Client: The target is an ANTAR domain-containing protein, and the site is a mostly helical surface with adjoining loops.

Target sequence: MERASHDSGDAADRLRELQKEVEQLKEAVTSHAVVDQAIGMVVALGRITPEQGWTVLKEVSQHTNTKLRHVAELVLAWGGGTGEMPEEIRAELEKALGRCGPTQIPGTPQE

Starting nanobody: DVQLQASGGGSVQAGGSLRLSCVASQNIDRFPSLGWYRQVPGSQRERVALIFGILIKYAGSVEGRFTISRDNAKNSIYLQMNNLKPEDSAVYYCRASRSDSYWGQGTQVTVSS

In silico complex, binder last:
């Protein structure tokens, strides 16, 4: 391994670079999955469309200066009964759902 | 604008029950958030029970004893309070919220030991 130390060093550098990229890609995939799951929860909570659910999560994230993935995690934990919702996040979620319009009425078809 | 009218408060002995009612002037289906709050003088108003879409959440101090419900046909929100304790004594307010919050005028609950 040695003498090939320059080659091994180049290969080791490339390996570390690829490993870093793999970890970054894994993180991205996980973040997308969590956000998609949270969209589904918000759709159920507000009786809104998936596009509106994305908008709600994005607005909550922006208005609370909280990373989108973290907002998604809070929504999933709260809806699933495994975590508490910070009052600031809950209040902003409430406001954002109110801004989505007529489809948010639970159990009632929207016009 | 929605107007909320709360009623059903009163005095009861510890261990007793009360049912609070809140009648809205508009269809309560329009509100993603419906709830009951209470306030003791000198303290901040605290949330007791919440309907948020399909979710129902309770303060830990009342879970198992209080039940929030709604009747859309009557535009009404209810709070059934069982096994009441002196520490449940407060003014109870109903709330309906969409973009803005709307509050009832409050109804006094007094639980004597």
């Amino acid at each position: 391994m040695e003498r090939a130390s320059h080659d091994s060093g180049d290969a080791a550098d490339r390996l570390r670079e690829l490993q870093k990229e793999v970890e970054q890609l894994k993180e991205a995939v996980t973040s997308h999955a969590v956000v998609d799951q949270a969209i589904g929860m918000v759709v159920a909570l507000g009786r809104i469309t998936p596009e509106q659910g994305w908008t709600v999560l994005k607005e909550v994230s922006q208005h609370t200066n909280t990373k989108l993935r973290h907002v998604a995690e809070l929504v999933l934990a709260w809806g699933g009964g495994t975590g508490e919702m910070p009052e600031e996040i809950r209040a902003e979620l409430e406001k954002a759902l109110g801004r989505c319009g007529p489809t948010q009425i639970p159990g009632t078809p929207q016009e | 604008d929605v107007q909320l009218q709360a009623s059903g408060g009163g005095s009861v002995q510890a261990g007793g029950s009360l049912r609070l009612s809140c009648v809205a002037s508009q269809n309560i289906d329009r509100f993603p958030s419906l709830g009951w709050y209470r306030q003791v003088p000198g303290s901040q108003r605290e949330r007791v029970a919440l309907i948020f879409g399909i979710l129902i959440k309770y303060a830990g101090s009342v879970e198992g004893r209080f039940t929030i419900s709604r009747d859309n046909a009557k535009n009404s929100i209810y709070l059934q309070m069982n096994n009441l304790k002196p520490e449940d004594s407060a003014v109870y307010y109903c709330r309906a919220s969409r973009s803005d919050s709307y509050w009832g005028q409050g109804t006094q609950v007094t639980v004597s030991s």

How do they meet?

Consultant: The structures and outcomes here are all computed predictions about the interface, not measurements. Numbering is sequential along each chain, with no antibody scheme.

The binder's CDR2 residues Leu50, Phe52, Leu55 and Lys57 gather around target Trp78, part of a hydrophobic patch with Leu45, Leu93 and Leu97. Nearby, target Glu94 accepts hydrogen bonds from binder Ser33 and Ser97 and forms a salt bridge with binder Arg95. The binder's framework Arg47 pairs with target Glu87.

Client: What happens with Asp29Met in CDR1, plus Phe52Val and Leu55Val in CDR2?

Consultant: That candidate is predicted to be very harmful, and has no reliable pose. Binder Phe52 originally spans the hydrophobic patch, while Leu55 rests against target Leu45, Trp78 and Gly79. Valines probably fall short of that surface, though their effect cannot be separated from that of Asp29Met.

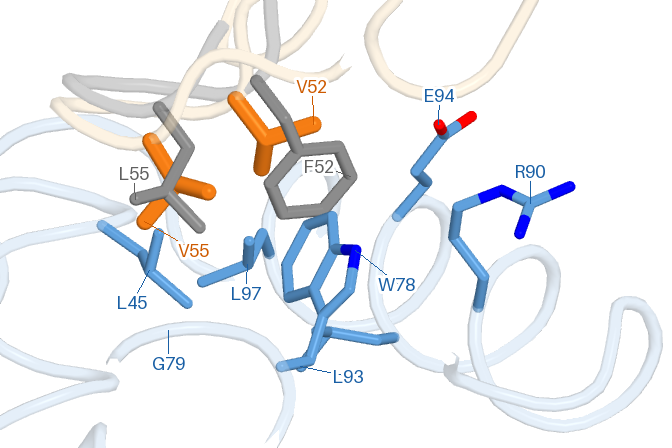
Phe52Val and Leu55Val, with old side chains gray, new ones orange, and target residues including Leu45, Trp78 and Leu97 blue. Here and below, any dashes link polar atoms that lie close in one sampled model; a bond that most other predictions lack is treated as absent in the text.

Client: And Pro32Arg in CDR1, Lys57Phe in CDR2 and Arg95Tyr in CDR3?

Consultant: Together they are predicted to be strongly harmful, leaving the binder's placement uncertain. Binder Pro32 starts against target Leu97, an awkward neighbor for a charge. Phenylalanine cannot reproduce the lysine's hydrogen bond to the backbone of target Trp78, nor tyrosine the salt bridge to target Glu94. Any of these could matter.

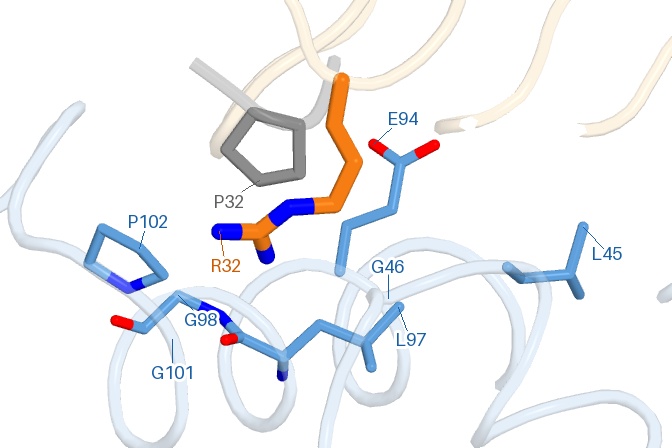
Pro32Arg near target Leu45, Glu94 and Leu97.

Client: What about Leu50Ala with Leu55Gly, both in CDR2?

Consultant: The pair is predicted to be very harmful. Both leucines lie against target Trp78 in the running best. No dependable pose emerges, plausibly because so much nonpolar cover for that ring is removed.

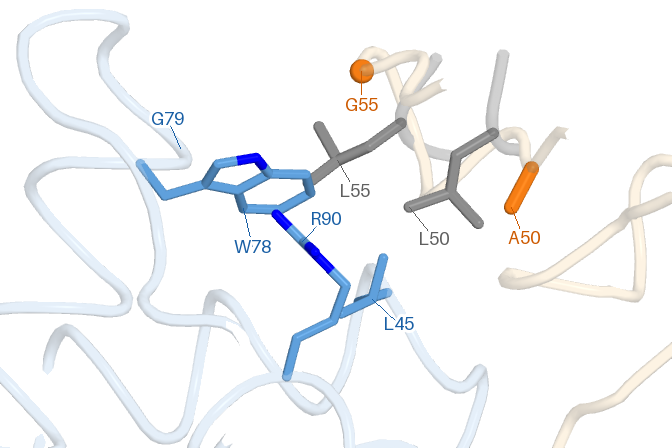
Leu50Ala and Leu55Gly beside target Leu45, Trp78 and Gly79.

Client: How do Asp29Glu, Leu55Phe and, in CDR3, Ser99Tyr fare?

Consultant: They are predicted to be highly harmful, with no trustworthy arrangement of the chains. Binder Asp29 and Ser99 only graze the target beforehand, whereas Leu55 sits against the hydrophobic patch. A rigid ring might crowd that spot, but all three side chains grow at once.

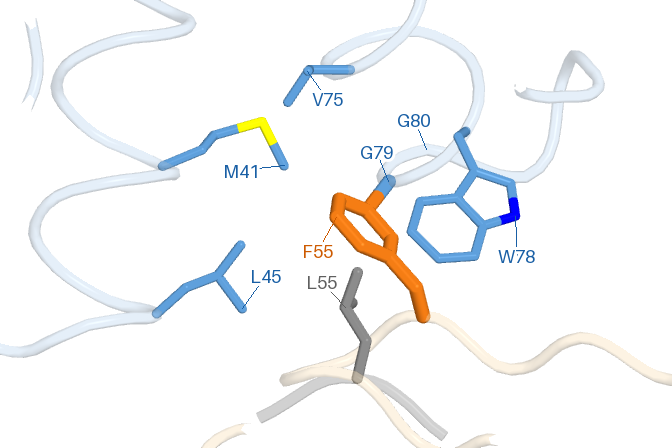
Leu55Phe with target Leu45, Trp78 and Gly79.

Client: What comes of Pro32Val with Ser101Pro in CDR3?

Consultant: This candidate is predicted to be very helpful, and becomes the running best. Binder Val32 keeps the contact with target Leu97 and also reaches Glu94, while binder Ser33 loses its packing there but retains its hydrogen bond. Binder Ser101 skims target Glu94, whereas Pro101 has no lasting contact. Compact, nonpolar valine may suit the patch's edge, and proline may stiffen CDR3, but neither is tested alone.

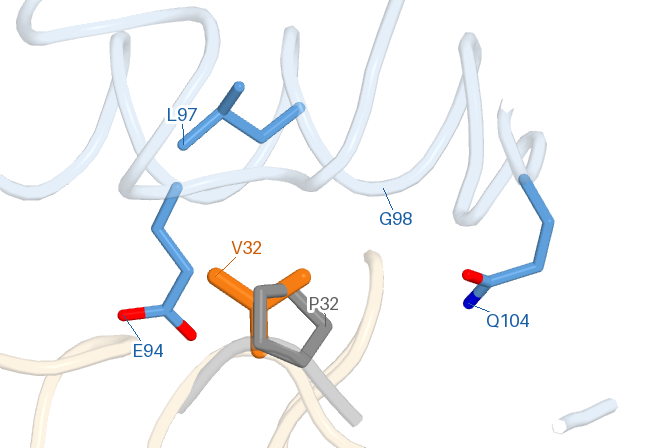
Pro32Val beside target Glu94 and Leu97.

Client: From there, what do Asp29Thr and Lys57Leu do?

Consultant: They are predicted to be severely harmful, and the binder cannot be placed with confidence. Its Asp29 only brushes target Arg47 in the running best, but Lys57 both leans on target Trp78 and hydrogen-bonds to its backbone. Leucine lacks the amino group for that bond, which may contribute.

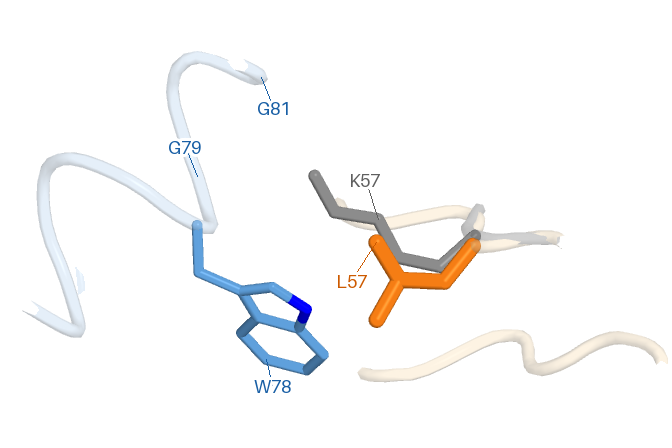
Lys57Leu laid onto the earlier pose, near target Trp78, Gly79 and Gly81.

Client: Suppose Asp29Thr comes with Ser99Asp and, in CDR2, Gly53Gln?

Consultant: That combination is predicted to be very harmful. Binder Gln53 settles against target Leu45, which glycine hardly reaches, but binder Phe52 loses its own contact there. Thr29 makes no steady contact, and Asp99 grazes only target Lys95, where serine also skims Gly98 and Arg99. Trading aromatic packing for a polar glutamine may be a poor exchange.

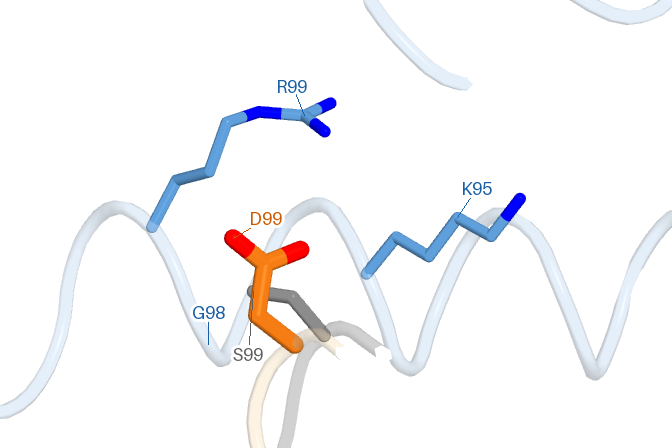
Ser99Asp near target Lys95, Gly98 and Arg99.

Client: How about Asp29Gly and Ser33Arg in CDR1, with Ser99Thr?

Consultant: These are predicted to be strongly harmful, and yield no credible pose. Binder positions 29 and 99 are peripheral in the running best, while Ser33 hydrogen-bonds to target Glu94. Arginine's charge looks complementary, but it may be too long for the space.

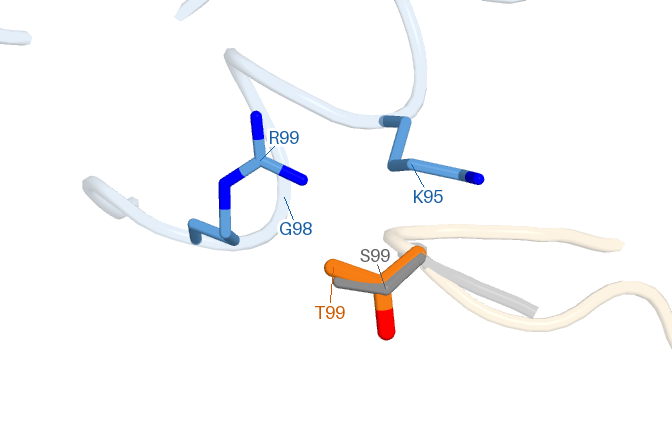
Ser99Thr laid onto the earlier pose, beside target Lys95, Gly98 and Arg99.

Client: And Ser33Asp with Ser99Gly?

Consultant: The pair is predicted to be helpful and is carried forward. Binder Asp33 trades serine's hydrogen bond for a salt bridge to target Arg90, although it rests against the like-charged Glu94. Binder Gly99 touches the target only lightly.

Elsewhere, binder Asp29 gains a salt bridge and a backbone hydrogen bond with target Arg47, and binder Arg98 bonds to the backbone of target Gly46 instead of Gly98. Binder Val32 and Ser97 lose their packing against target Glu94. Glycine's flexibility might permit this rearrangement, but the credit belongs to the pair.

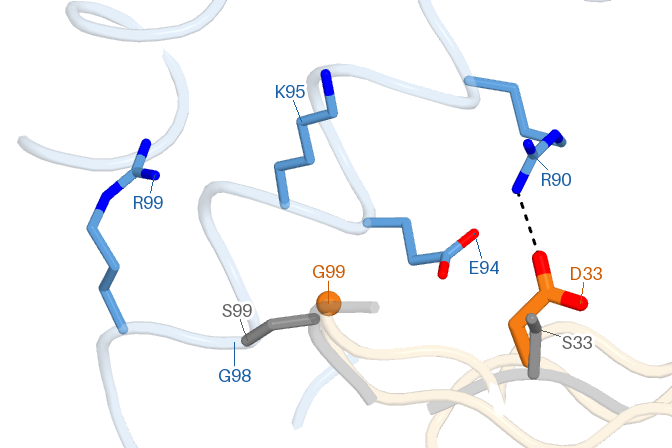
Ser33Asp and Ser99Gly with target Arg90, Glu94, Lys95 and Gly98.

Client: What is the effect of Lys57Ile and Gly99His?

Consultant: It is predicted to be very harmful, with the pose left unresolved. Isoleucine cannot donate lysine's hydrogen bond to the backbone of target Trp78. Histidine also adds bulk where glycine passes close to target Glu94, Lys95 and Gly98, so either could be responsible.

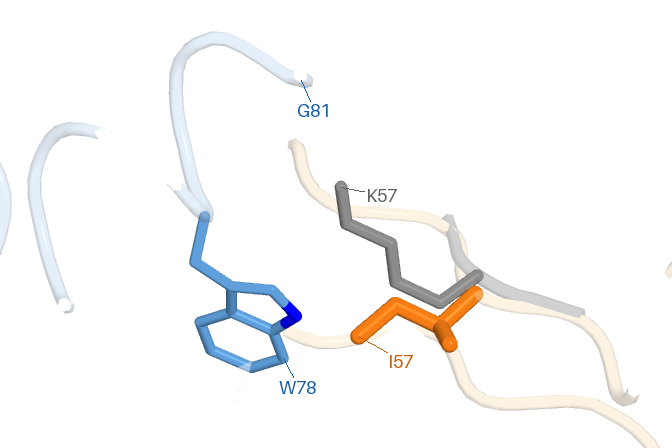
Lys57Ile laid onto the earlier pose, near target Trp78 and Gly81.

Client: What about Phe31Leu and Asp33Ser in CDR1, with Ser97Ala in CDR3?

Consultant: This set is predicted to be helpful, making it the running best. Binder Ser33 gives up the salt bridge to target Arg90 but regains its hydrogen bond to Glu94. Ala97 lies against that glutamate instead of hydrogen-bonding to it, and binder Arg30 gains contact with target Pro102. Removing charge repulsion may help, although Asp33 is itself part of an earlier gain. Neither side chain at binder position 31 steadily touches the target, so contacts do not explain its role.

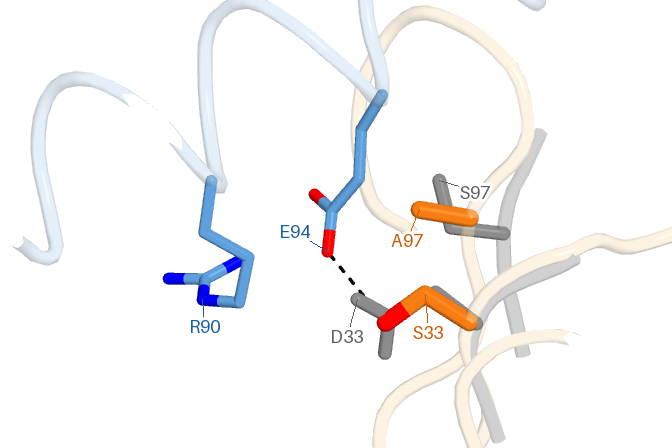
Asp33Ser and Ser97Ala beside target Arg90 and Glu94.

Client: How does Leu55Met with Arg95Gly compare?

Consultant: It is predicted to be highly harmful. Gly95 loses the salt bridge to target Glu94, and the binder shifts. Met55 meets target Trp78 and Arg90, leaving Leu45 and Gly79. Target Trp78 loses both its packing with binder Leu50 and its hydrogen bond from Lys57. Binder Val32 gains contact with target Leu45, but binder Arg30 approaches the like-charged target Arg47. The original pair may help hold the binder's orientation.

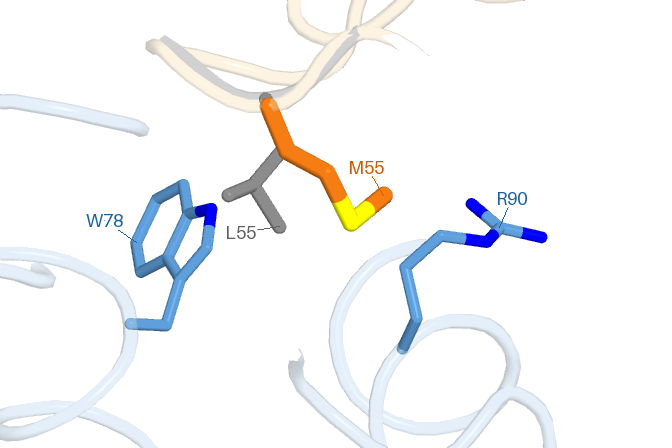
Leu55Met near target Trp78 and Arg90, with the old binder laid onto the new pose.

Client: And Lys57Pro with Arg95Asn?

Consultant: These replacements are predicted to be very harmful, and no convincing complex emerges. They remove the groups that bond to the backbone of target Trp78 and pair with the charge of Glu94. Proline may also distort the binder's backbone.

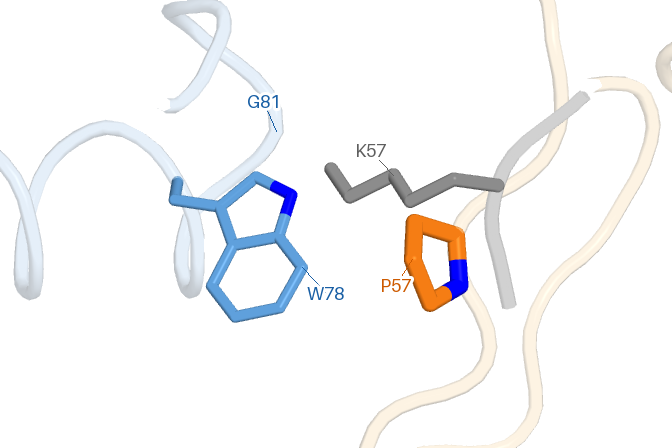
Lys57Pro near target Trp78 and Gly81.

Client: What do Lys57Tyr and Ala97His give?

Consultant: A candidate predicted to be severely harmful, with no dependable placement. Tyrosine may be unable to match lysine's flexible reach to the backbone of target Trp78, and histidine may crowd target Glu94 where alanine fits.

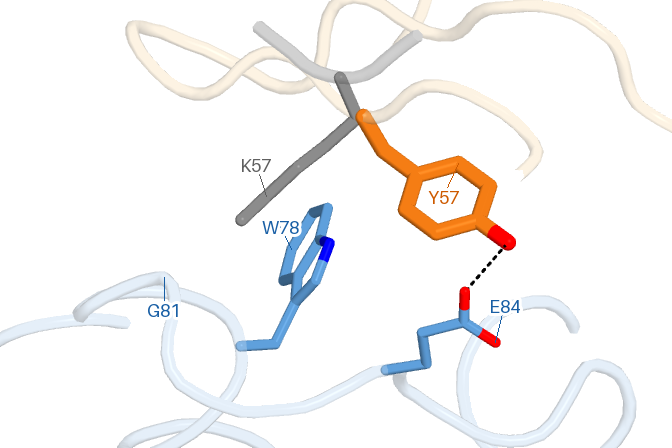
Lys57Tyr with target Trp78, Gly81 and Glu84.

Client: Within CDR1, how do Arg30Gln and Ser33Tyr fare?

Consultant: They are predicted to be strongly harmful, and the new contacts are too uncertain to read. In the running best, binder Arg30 rests on target Pro102 and Ser33 bonds to target Glu94. Like arginine earlier, tyrosine may be too large at position 33, though shortening residue 30 could also count.

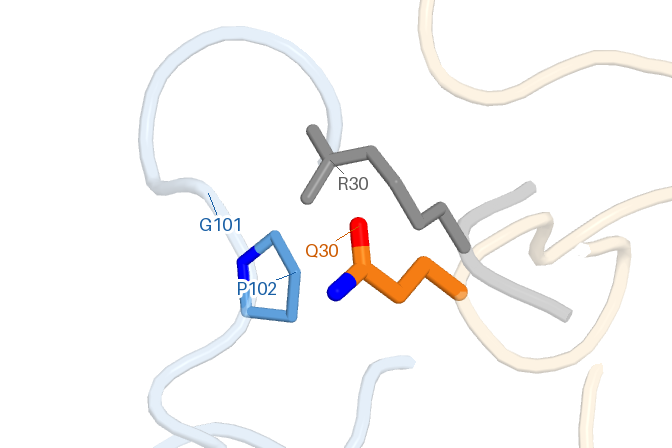
Arg30Gln beside target Gly101 and Pro102.

Client: What about Arg30Met with Val32Trp?

Consultant: That pairing is predicted to be very harmful, again without a reliable pose. Tryptophan may overfill the place where binder Val32 meets target Leu97, while methionine changes the shape and charge beside target Pro102.

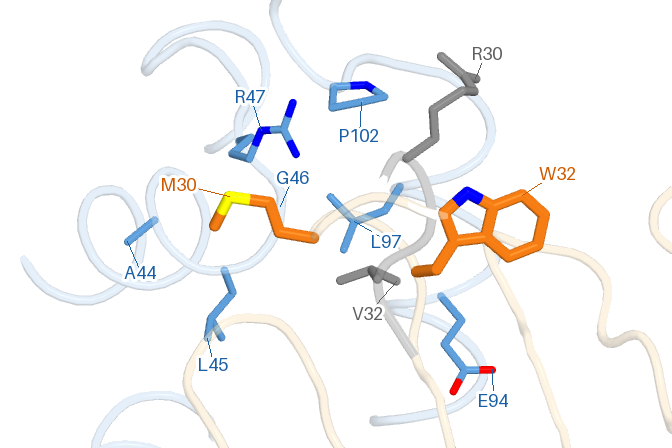
Arg30Met and Val32Trp laid onto the earlier pose, near target Leu45, Leu97 and Pro102.

Client: And Phe52Tyr in CDR2 with Arg98Thr in CDR3?

Consultant: Together they are predicted to be highly harmful. Tyr52 adds a hydrogen bond to the backbone of target Glu94 but loses contact with Leu45 and Arg90. Binder Arg98 bonds to the backbones of target Gly46, Leu97 and Cys100, whereas Thr98 merely grazes target Gly98. The backbone bond between binder Gly99 and target Glu94 also disappears. The added hydroxyl probably cannot offset these losses.

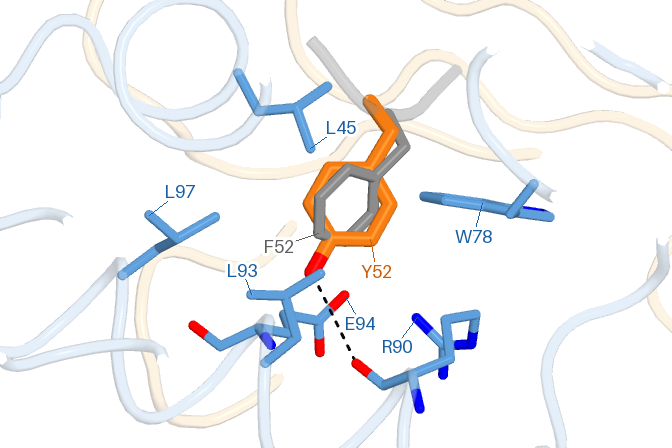
Phe52Tyr among target Leu45, Trp78, Leu93, Glu94 and Leu97.

Client: Which design is best overall?

Consultant: The one carrying Phe31Leu, Pro32Val, Ser97Ala, Ser99Gly and Ser101Pro, with Ser33 restored. It is predicted to be far better than the start, and its interface is modelled with confidence.

Its sequence: DVQLQASGGGSVQAGGSLRLSCVASQNIDRLVSLGWYRQVPGSQRERVALIFGILIKYAGSVEGRFTISRDNAKNSIYLQMNNLKPEDSAVYYCRAARGDPYWGQGTQVTVSS

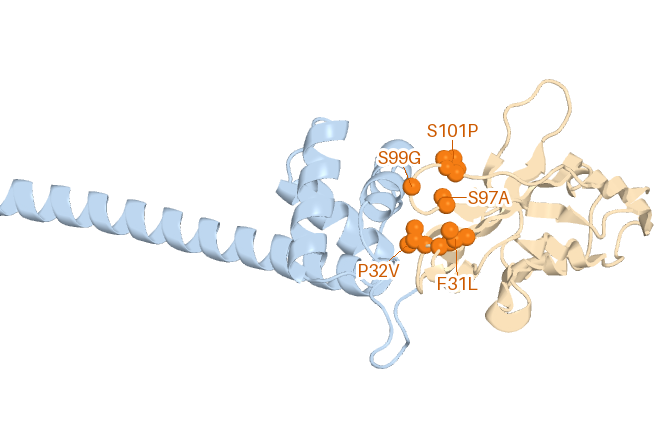
The final complex, with the target pale blue, the binder pale orange and side chains that differ from the start as orange spheres.

Client: What does this target want from a binder?

Consultant: The predictions favor hydrophobic cover around target Trp78 from binder Leu50, Phe52 and Leu55, with Lys57 bonding to the tryptophan's backbone. Around target Glu94, they favor a positive Arg95, a small hydrogen-bonding Ser33, and compact Ala97 and Gly99 on the binder. Binder Val32 suits target Leu97, and the long binder Arg98 reaches target backbone groups. Salt bridges join binder Asp29 to target Arg47, and binder Arg47 to target Glu87.

They disfavor shrinking the CDR2 hydrophobic residues, replacing binder Leu55, Lys57, Arg95 or Arg98, and putting bulky side chains at binder positions 32, 33 or 97. Every candidate combines replacements, so each of these preferences remains an inference.